Mutating a nanobody against a PepSY domain-containing protein

The target is a PepSY domain-containing protein from Pseudomonadota. Its site includes helix residues K39, S42 and E43, loop residues G44, W45 and L78 to S80, and strand residues D63, K67, L69 and F73.

Target sequence: MKTLILTALVMAFASPAFAADKCDVPTGQWQPREALQKKLESEGWKVRSIKTEHGCYEAKALDANGKKLEAVFNPKTLESVGADSDDG

Starting nanobody: EVQLLESGGGLVQPGGSLRLSCAASGRTSSIRPMGWFRQAPGKGREFVATILIGYDSDYYGDSVKGRFTISRDNSKNTAYLQMNSLRAEDTAVYYCAARNQLSLIIDKEDRYDYWGQGTQVTVSS

Co-folded model of the target and the binder:
Amino acid sequence: MKTLILTALVMAFASPAFAADKCDVPTGQWQPREALQKKLESEGWKVRSIKTEHGCYEAKALDANGKKLEAVFNPKTLESVGADSDDG
Amino acid sequence: EVQLLESGGGLVQPGGSLRLSCAASGRTSSIRPMGWFRQAPGKGREFVATILIGYDSDYYGDSVKGRFTISRDNSKNTAYLQMNSLRAEDTAVYYCAARNQLSLIIDKEDRYDYWGQGTQVTVSS
């Protein structure tokens, strides 16, 4: 009985309860990607990319020593939410 | 708002060791710089060390590289500064400092928003 509800593997109900968005921000409330890039550059980032991932912005950059960094940001507040790579 | 509570200062002989602690309370970002500056009498604040919480990258001022080590506890709310091979020139008030957001400009005092009260470290024979 439950197995199906949990997934009906065809994904009739493909586990959205297990893979929640980290940020959960309605799209109309998102700040532009450019705003995040400017904020990060003002904090010393050498920004390589900013992507949308799991309802958040994910930025990739280098630190002063050339180490690769990834961080996830709330697209409304532009505050960091985690250093994890992917949380799918 | 973040509050910083420092401990671990004291009097030590040259060549000795001390460990400083700094505990952060309040709402903290998962990724943030947290570290120490120091101020000797009549001088400005000098960067000592910072750990970038979340990545655990550590950064050191030139005068302490190889002698001091910064780390953090499992909760990521407390940072530690292990000070080995202490010298008279290490005598200063040590201030814990933090910024409650990710920053990669870690060696400028004006980039830190939260400061502890300071703890005295005295290295004297």

Numbering runs sequentially along each chain, without an antibody scheme, and every mutation is in the nanobody. All structures and binding outcomes here come from computation, not measurement. Each design is made from, and compared with, the best design so far.

What does L104->I/R111->T do? Predicted affinity is lower. In CDR3, L104 lies against target G44, W45, D63 and L69, while R111 hydrogen-bonds to the backbone of target S42. The variant cannot be placed reliably, and either mutation could be responsible.

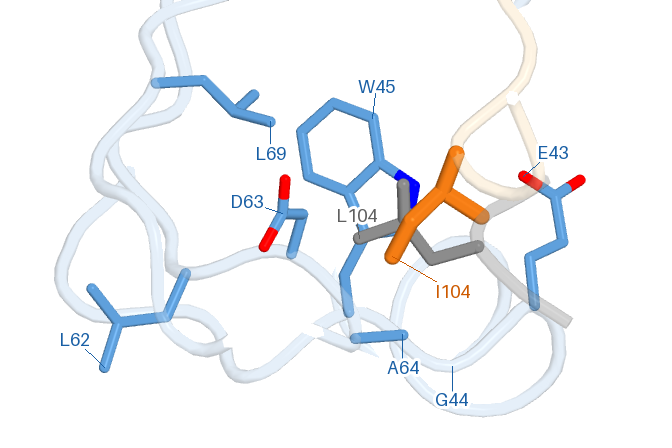
L104->I near target E43, W45 and L69, with the old side chain gray, the new one orange and target residues blue. Dashes in these pictures mark polar contacts in a single prediction; the text goes by what most predictions agree on, which may be fewer bonds.

How does I31->T/S57->Y fare? It underperforms in silico, with no dependable binding position. I31 in CDR1 rests on target G82 and A83, and S57 in CDR2 hydrogen-bonds to target K67. Threonine offers less nonpolar surface and tyrosine needs more room, so either might disturb the fit.

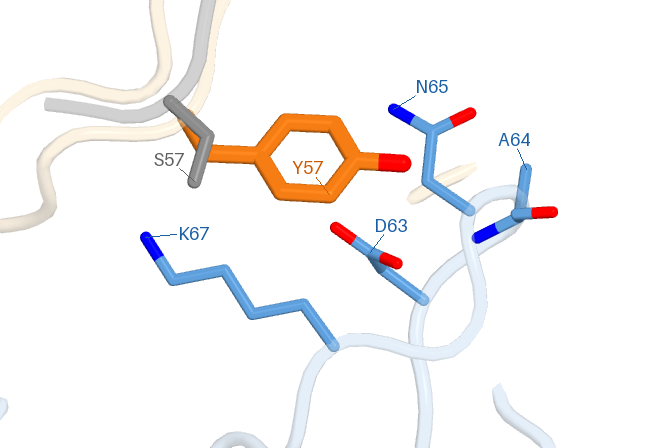
S57->Y, laid onto the earlier pose, near target D63 and K67.

What about R27->K/I31->P in CDR1? This design is predicted to bind more weakly, and its placement is uncertain. R27 has no lasting target contact, so suspicion leans toward proline, which may reshape the loop where I31 meets target G82 and A83.

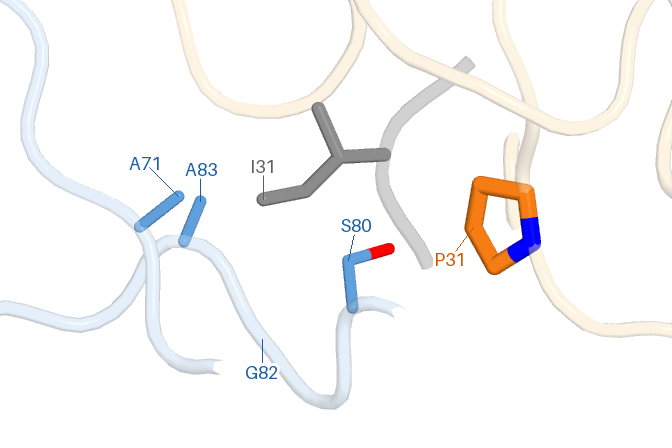
I31->P, laid onto the earlier pose, near target G82 and A83.

What follows from Y55->L/S57->G in CDR2? Predicted affinity is about the same. Y55 lies against target L69, E70 and A83 and hydrogen-bonds to the E70 backbone, whereas leucine only grazes L69 and E70. Glycine gives up the hydrogen bond to target K67, but nanobody D56 gains a salt bridge to that lysine, perhaps compensating. The starting design stays.

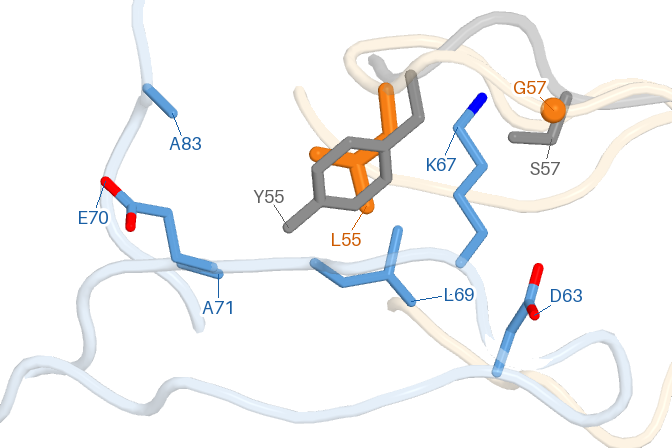
Y55->L/S57->G near target K67, L69 and E70.

How does Y59->I/R99->G compare? The pair is predicted to diminish binding and leaves the complex poorly defined. Y59 in CDR2 hydrogen-bonds to target D63, and R99 in CDR3 forms a salt bridge with target E43. Neither new side chain can partner an acid.

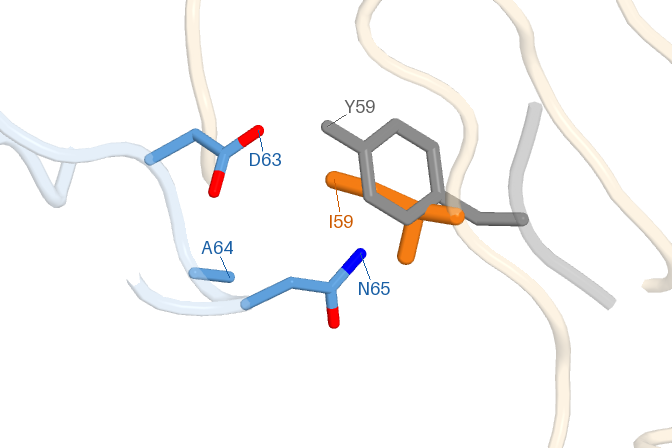
Y59->I near target D63, A64 and N65.

What happens with G54->K/L104->Q? Predicted affinity is lower, and no trustworthy pose emerges. Lysine adds bulk where G54 in CDR2 skims target A83. Glutamine brings a polar amide to the position between target W45 and L69, which may suit it poorly.

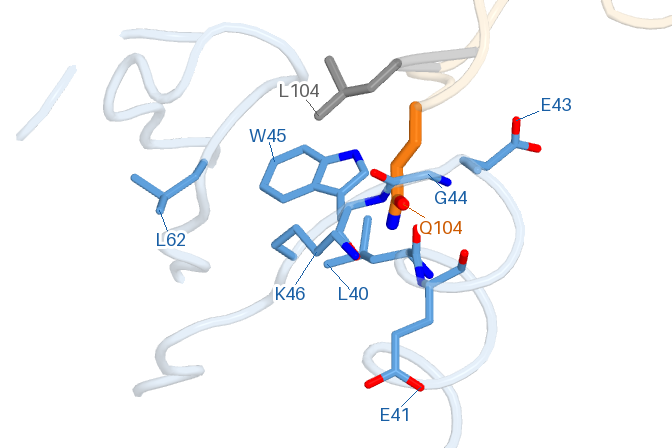
L104->Q, laid onto the earlier pose, near target E43, G44 and W45.

And Y55->L/S57->P? This design is predicted to bind more tightly and becomes the best design so far. L55 again makes only light contact, but P57 replaces serine's hydrogen bond with packing against target K67 and L69, and nanobody L102 reaches target F73. The glycine version differs only at 57, so proline makes the difference, probably by adding nonpolar contact and stiffening CDR2.

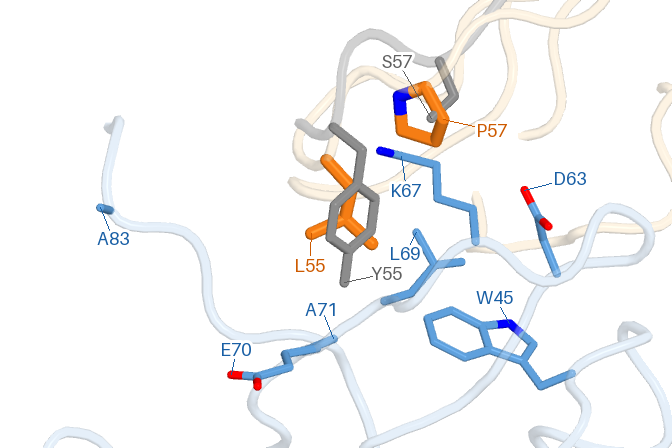
Y55->L/S57->P near target W45, K67 and L69.

What does P33->I/Q101->Y bring? Predicted affinity is far higher, and both mutations carry forward. Q101 in CDR3 only brushes target E43, whereas tyrosine lies against target K39 and E43 and hydrogen-bonds to the target L78 backbone. The pose shifts: nanobody R32 gains hydrogen bonds to target S80, and nanobody L102 leaves target F73 while gaining a backbone hydrogen bond to target W45. Tyrosine's broad ring and hydroxyl seem the likelier cause, although position 33, without steady contact before or after, could act through CDR1's shape.

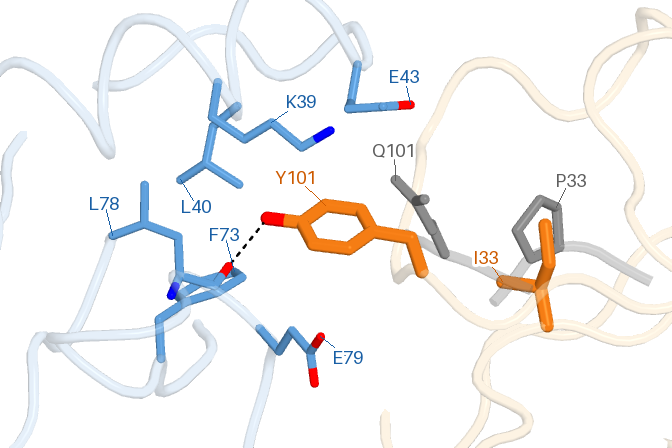
P33->I/Q101->Y, with target K39, E43 and L78.

How does L55->Y/S103->R turn out? It is predicted to bind far more weakly, with no reliable pose. L55 only skims target W45 and E70, while S103 in CDR3 hydrogen-bonds to both the backbone and side chain of target E43. The starting design accommodates Y55, which hints that arginine is too large at 103, despite its complementary charge.

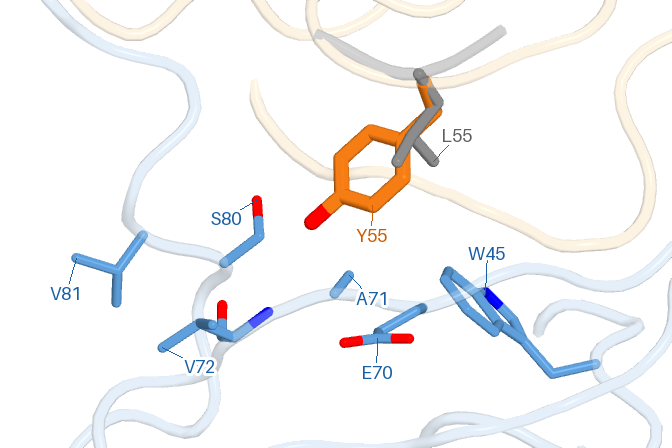
L55->Y, laid onto the earlier pose, near target W45, E70 and A71.

What is the effect of Y101->E/R111->K? The design underperforms in silico. Glutamate contacts target E79 and hydrogen-bonds to target S80, abandoning tyrosine's partners, and nanobody L102 loses its hydrogen bond to target W45. K111 keeps the salt bridge R111 now makes with target E43, so position 101 is the likelier cause.

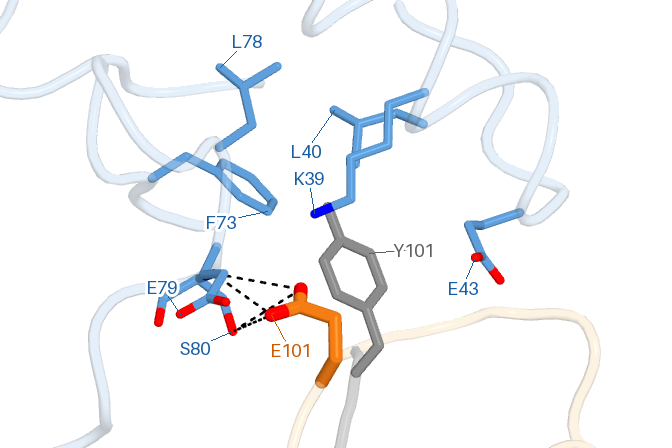
Y101->E near target K39, E43, E79 and S80.

What comes of L104->W/R111->K? Predicted affinity is far lower, and the nanobody's position is unresolved. Since K111 can keep the salt bridge to target E43, the more plausible problem is tryptophan crowding the space leucine fills beside target W45 and L69.

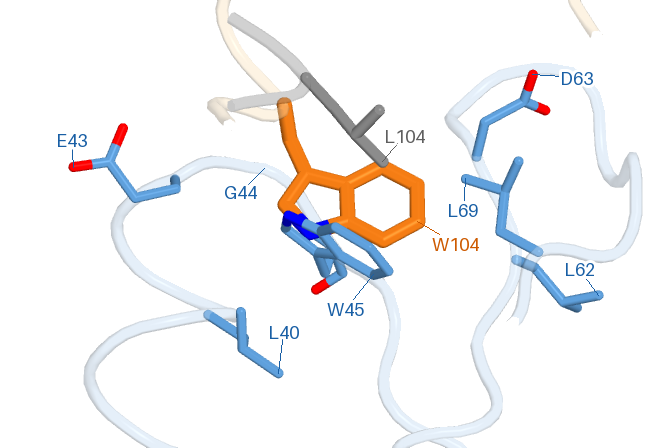
L104->W, laid onto the earlier pose, near target W45, D63 and L69.

How about Y59->L/Y101->L? These mutations are predicted to diminish binding greatly, leaving no convincing pose. Leucine lacks the hydroxyl for Y59's hydrogen bond to target D63 or Y101's to target L78, and it cannot match a ring's flat surface. The two effects cannot be separated.

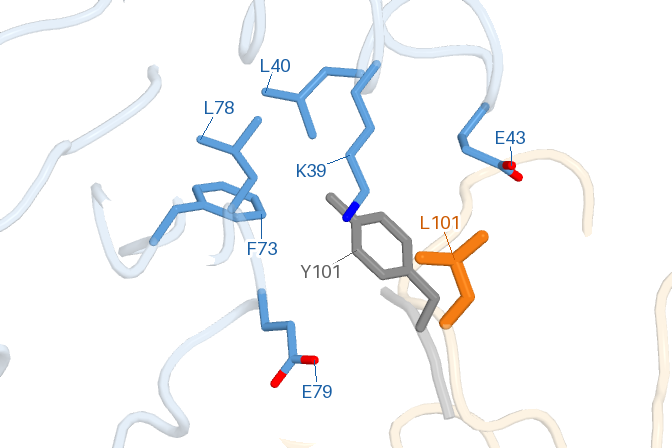
Y101->L near target K39, E43 and L78.

Where does S30->K/R32->G in CDR1 lead? It outperforms in silico and becomes the best design so far. S30 has no steady contact, but lysine reaches target E79 and forms a salt bridge. Glycine forfeits R32's hydrogen bonds to target S80, while nanobody Y101 gains contact with target F73 and nanobody R111 bonds to the target S42 backbone. The new charge pair and a more flexible loop may both help.

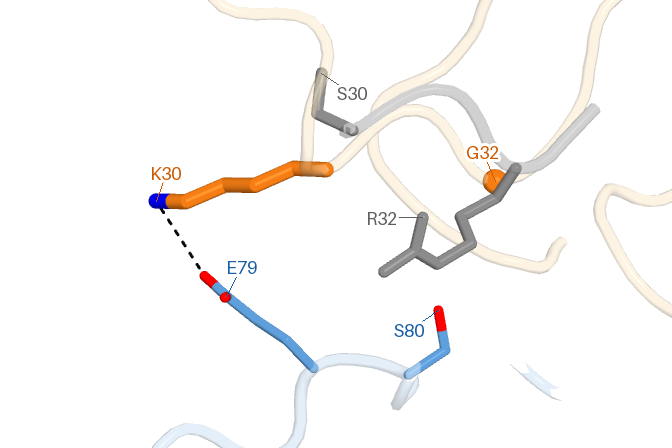
S30->K/R32->G near target E79 and S80.

What does D56->E/L104->V change? Predicted binding is essentially unchanged, and neither mutation is kept. Neither acid at 56 holds a steady target contact. Valine preserves leucine's contacts with target G44, W45, D63 and L69, and its backbone hydrogen bond to target E43. A smaller branched side chain evidently fits, so the contacts leave the earlier isoleucine design's result unexplained.

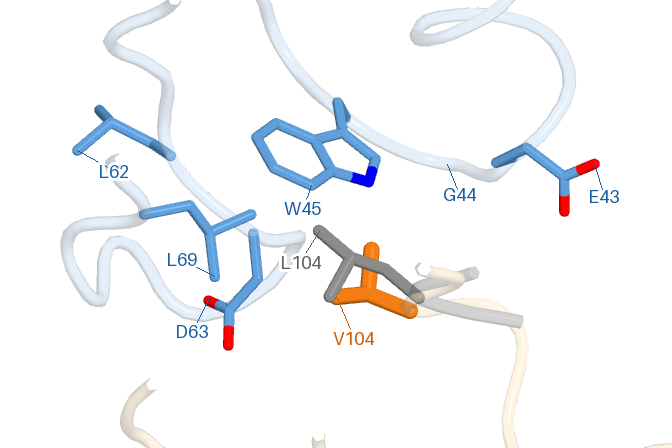
L104->V near target G44, W45, D63 and L69.

How does G54->I/S103->H perform? The design is predicted to bind far more weakly and has no well-defined pose. G54 sits just off target A83 and D84, and S103 fits closely against target E43. Both mutations add bulk where space may be short.

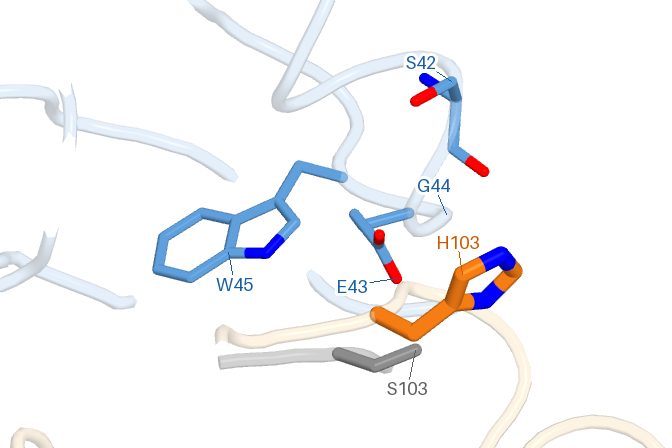
S103->H, laid onto the earlier pose, near target S42, E43 and G44.

What about Y101->R/L102->E in CDR3? Predicted affinity is far lower, again without a reliable placement. Arginine puts positive charge where tyrosine meets target K39 and F73, and glutamate puts negative charge where leucine covers target W45 and S80. Either could disrupt this close packing.

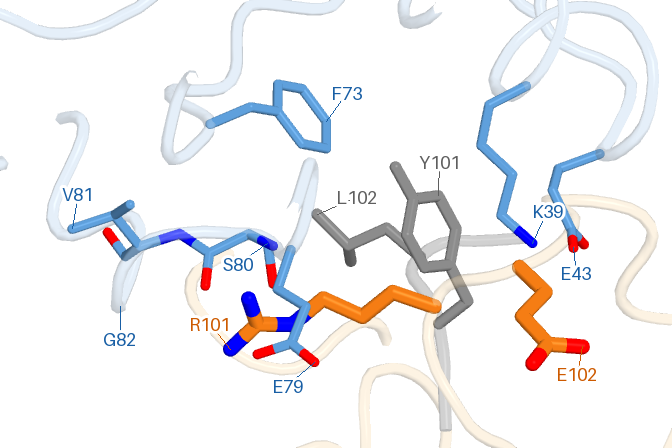
Y101->R/L102->E, laid onto the earlier pose, near target K39, F73 and S80.

The best design overall carries S30->K/R32->G/P33->I/Y55->L/S57->P/Q101->Y. It is predicted to bind far more tightly than the start, with a confidently modelled interface.

Final nanobody: EVQLLESGGGLVQPGGSLRLSCAASGRTSKIGIMGWFRQAPGKGREFVATILIGLDPDYYGDSVKGRFTISRDNSKNTAYLQMNSLRAEDTAVYYCAARNYLSLIIDKEDRYDYWGQGTQVTVSS

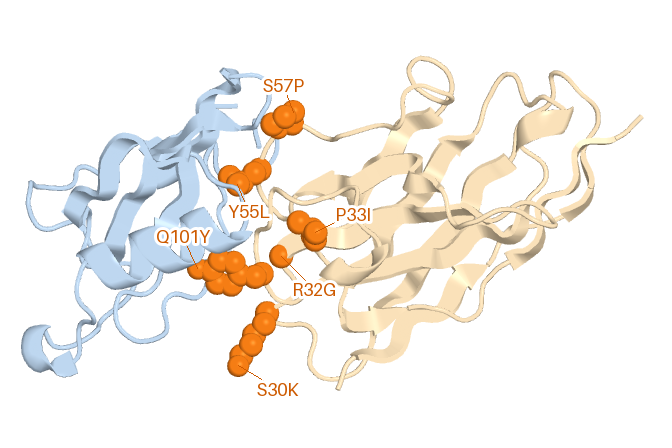
The whole final complex, with the target pale blue, the nanobody pale orange and side chains that differ from the start as orange spheres.

For this target, the predictions favor a CDR3 gathered around target E43. Nanobody R99 and R111 form salt bridges with it, S103 supplies a small hydrogen-bonding side chain, and I105 rests against it. Tyrosine suits 101, spanning target K39, E43 and F73 and bonding to the L78 backbone. Leucine at 102 and leucine or valine at 104 cover target W45.

Around that core, the predictions favor proline at 57 against target K67 and L69, tyrosine at 59 for target D63, and lysine at 30 for target E79. They argue against bulk at 54 or 103, a polar or very large side chain at 104, charge at 101 or 102, and losing either interface tyrosine. Because mutations come in pairs, most of these single-position preferences remain inferences.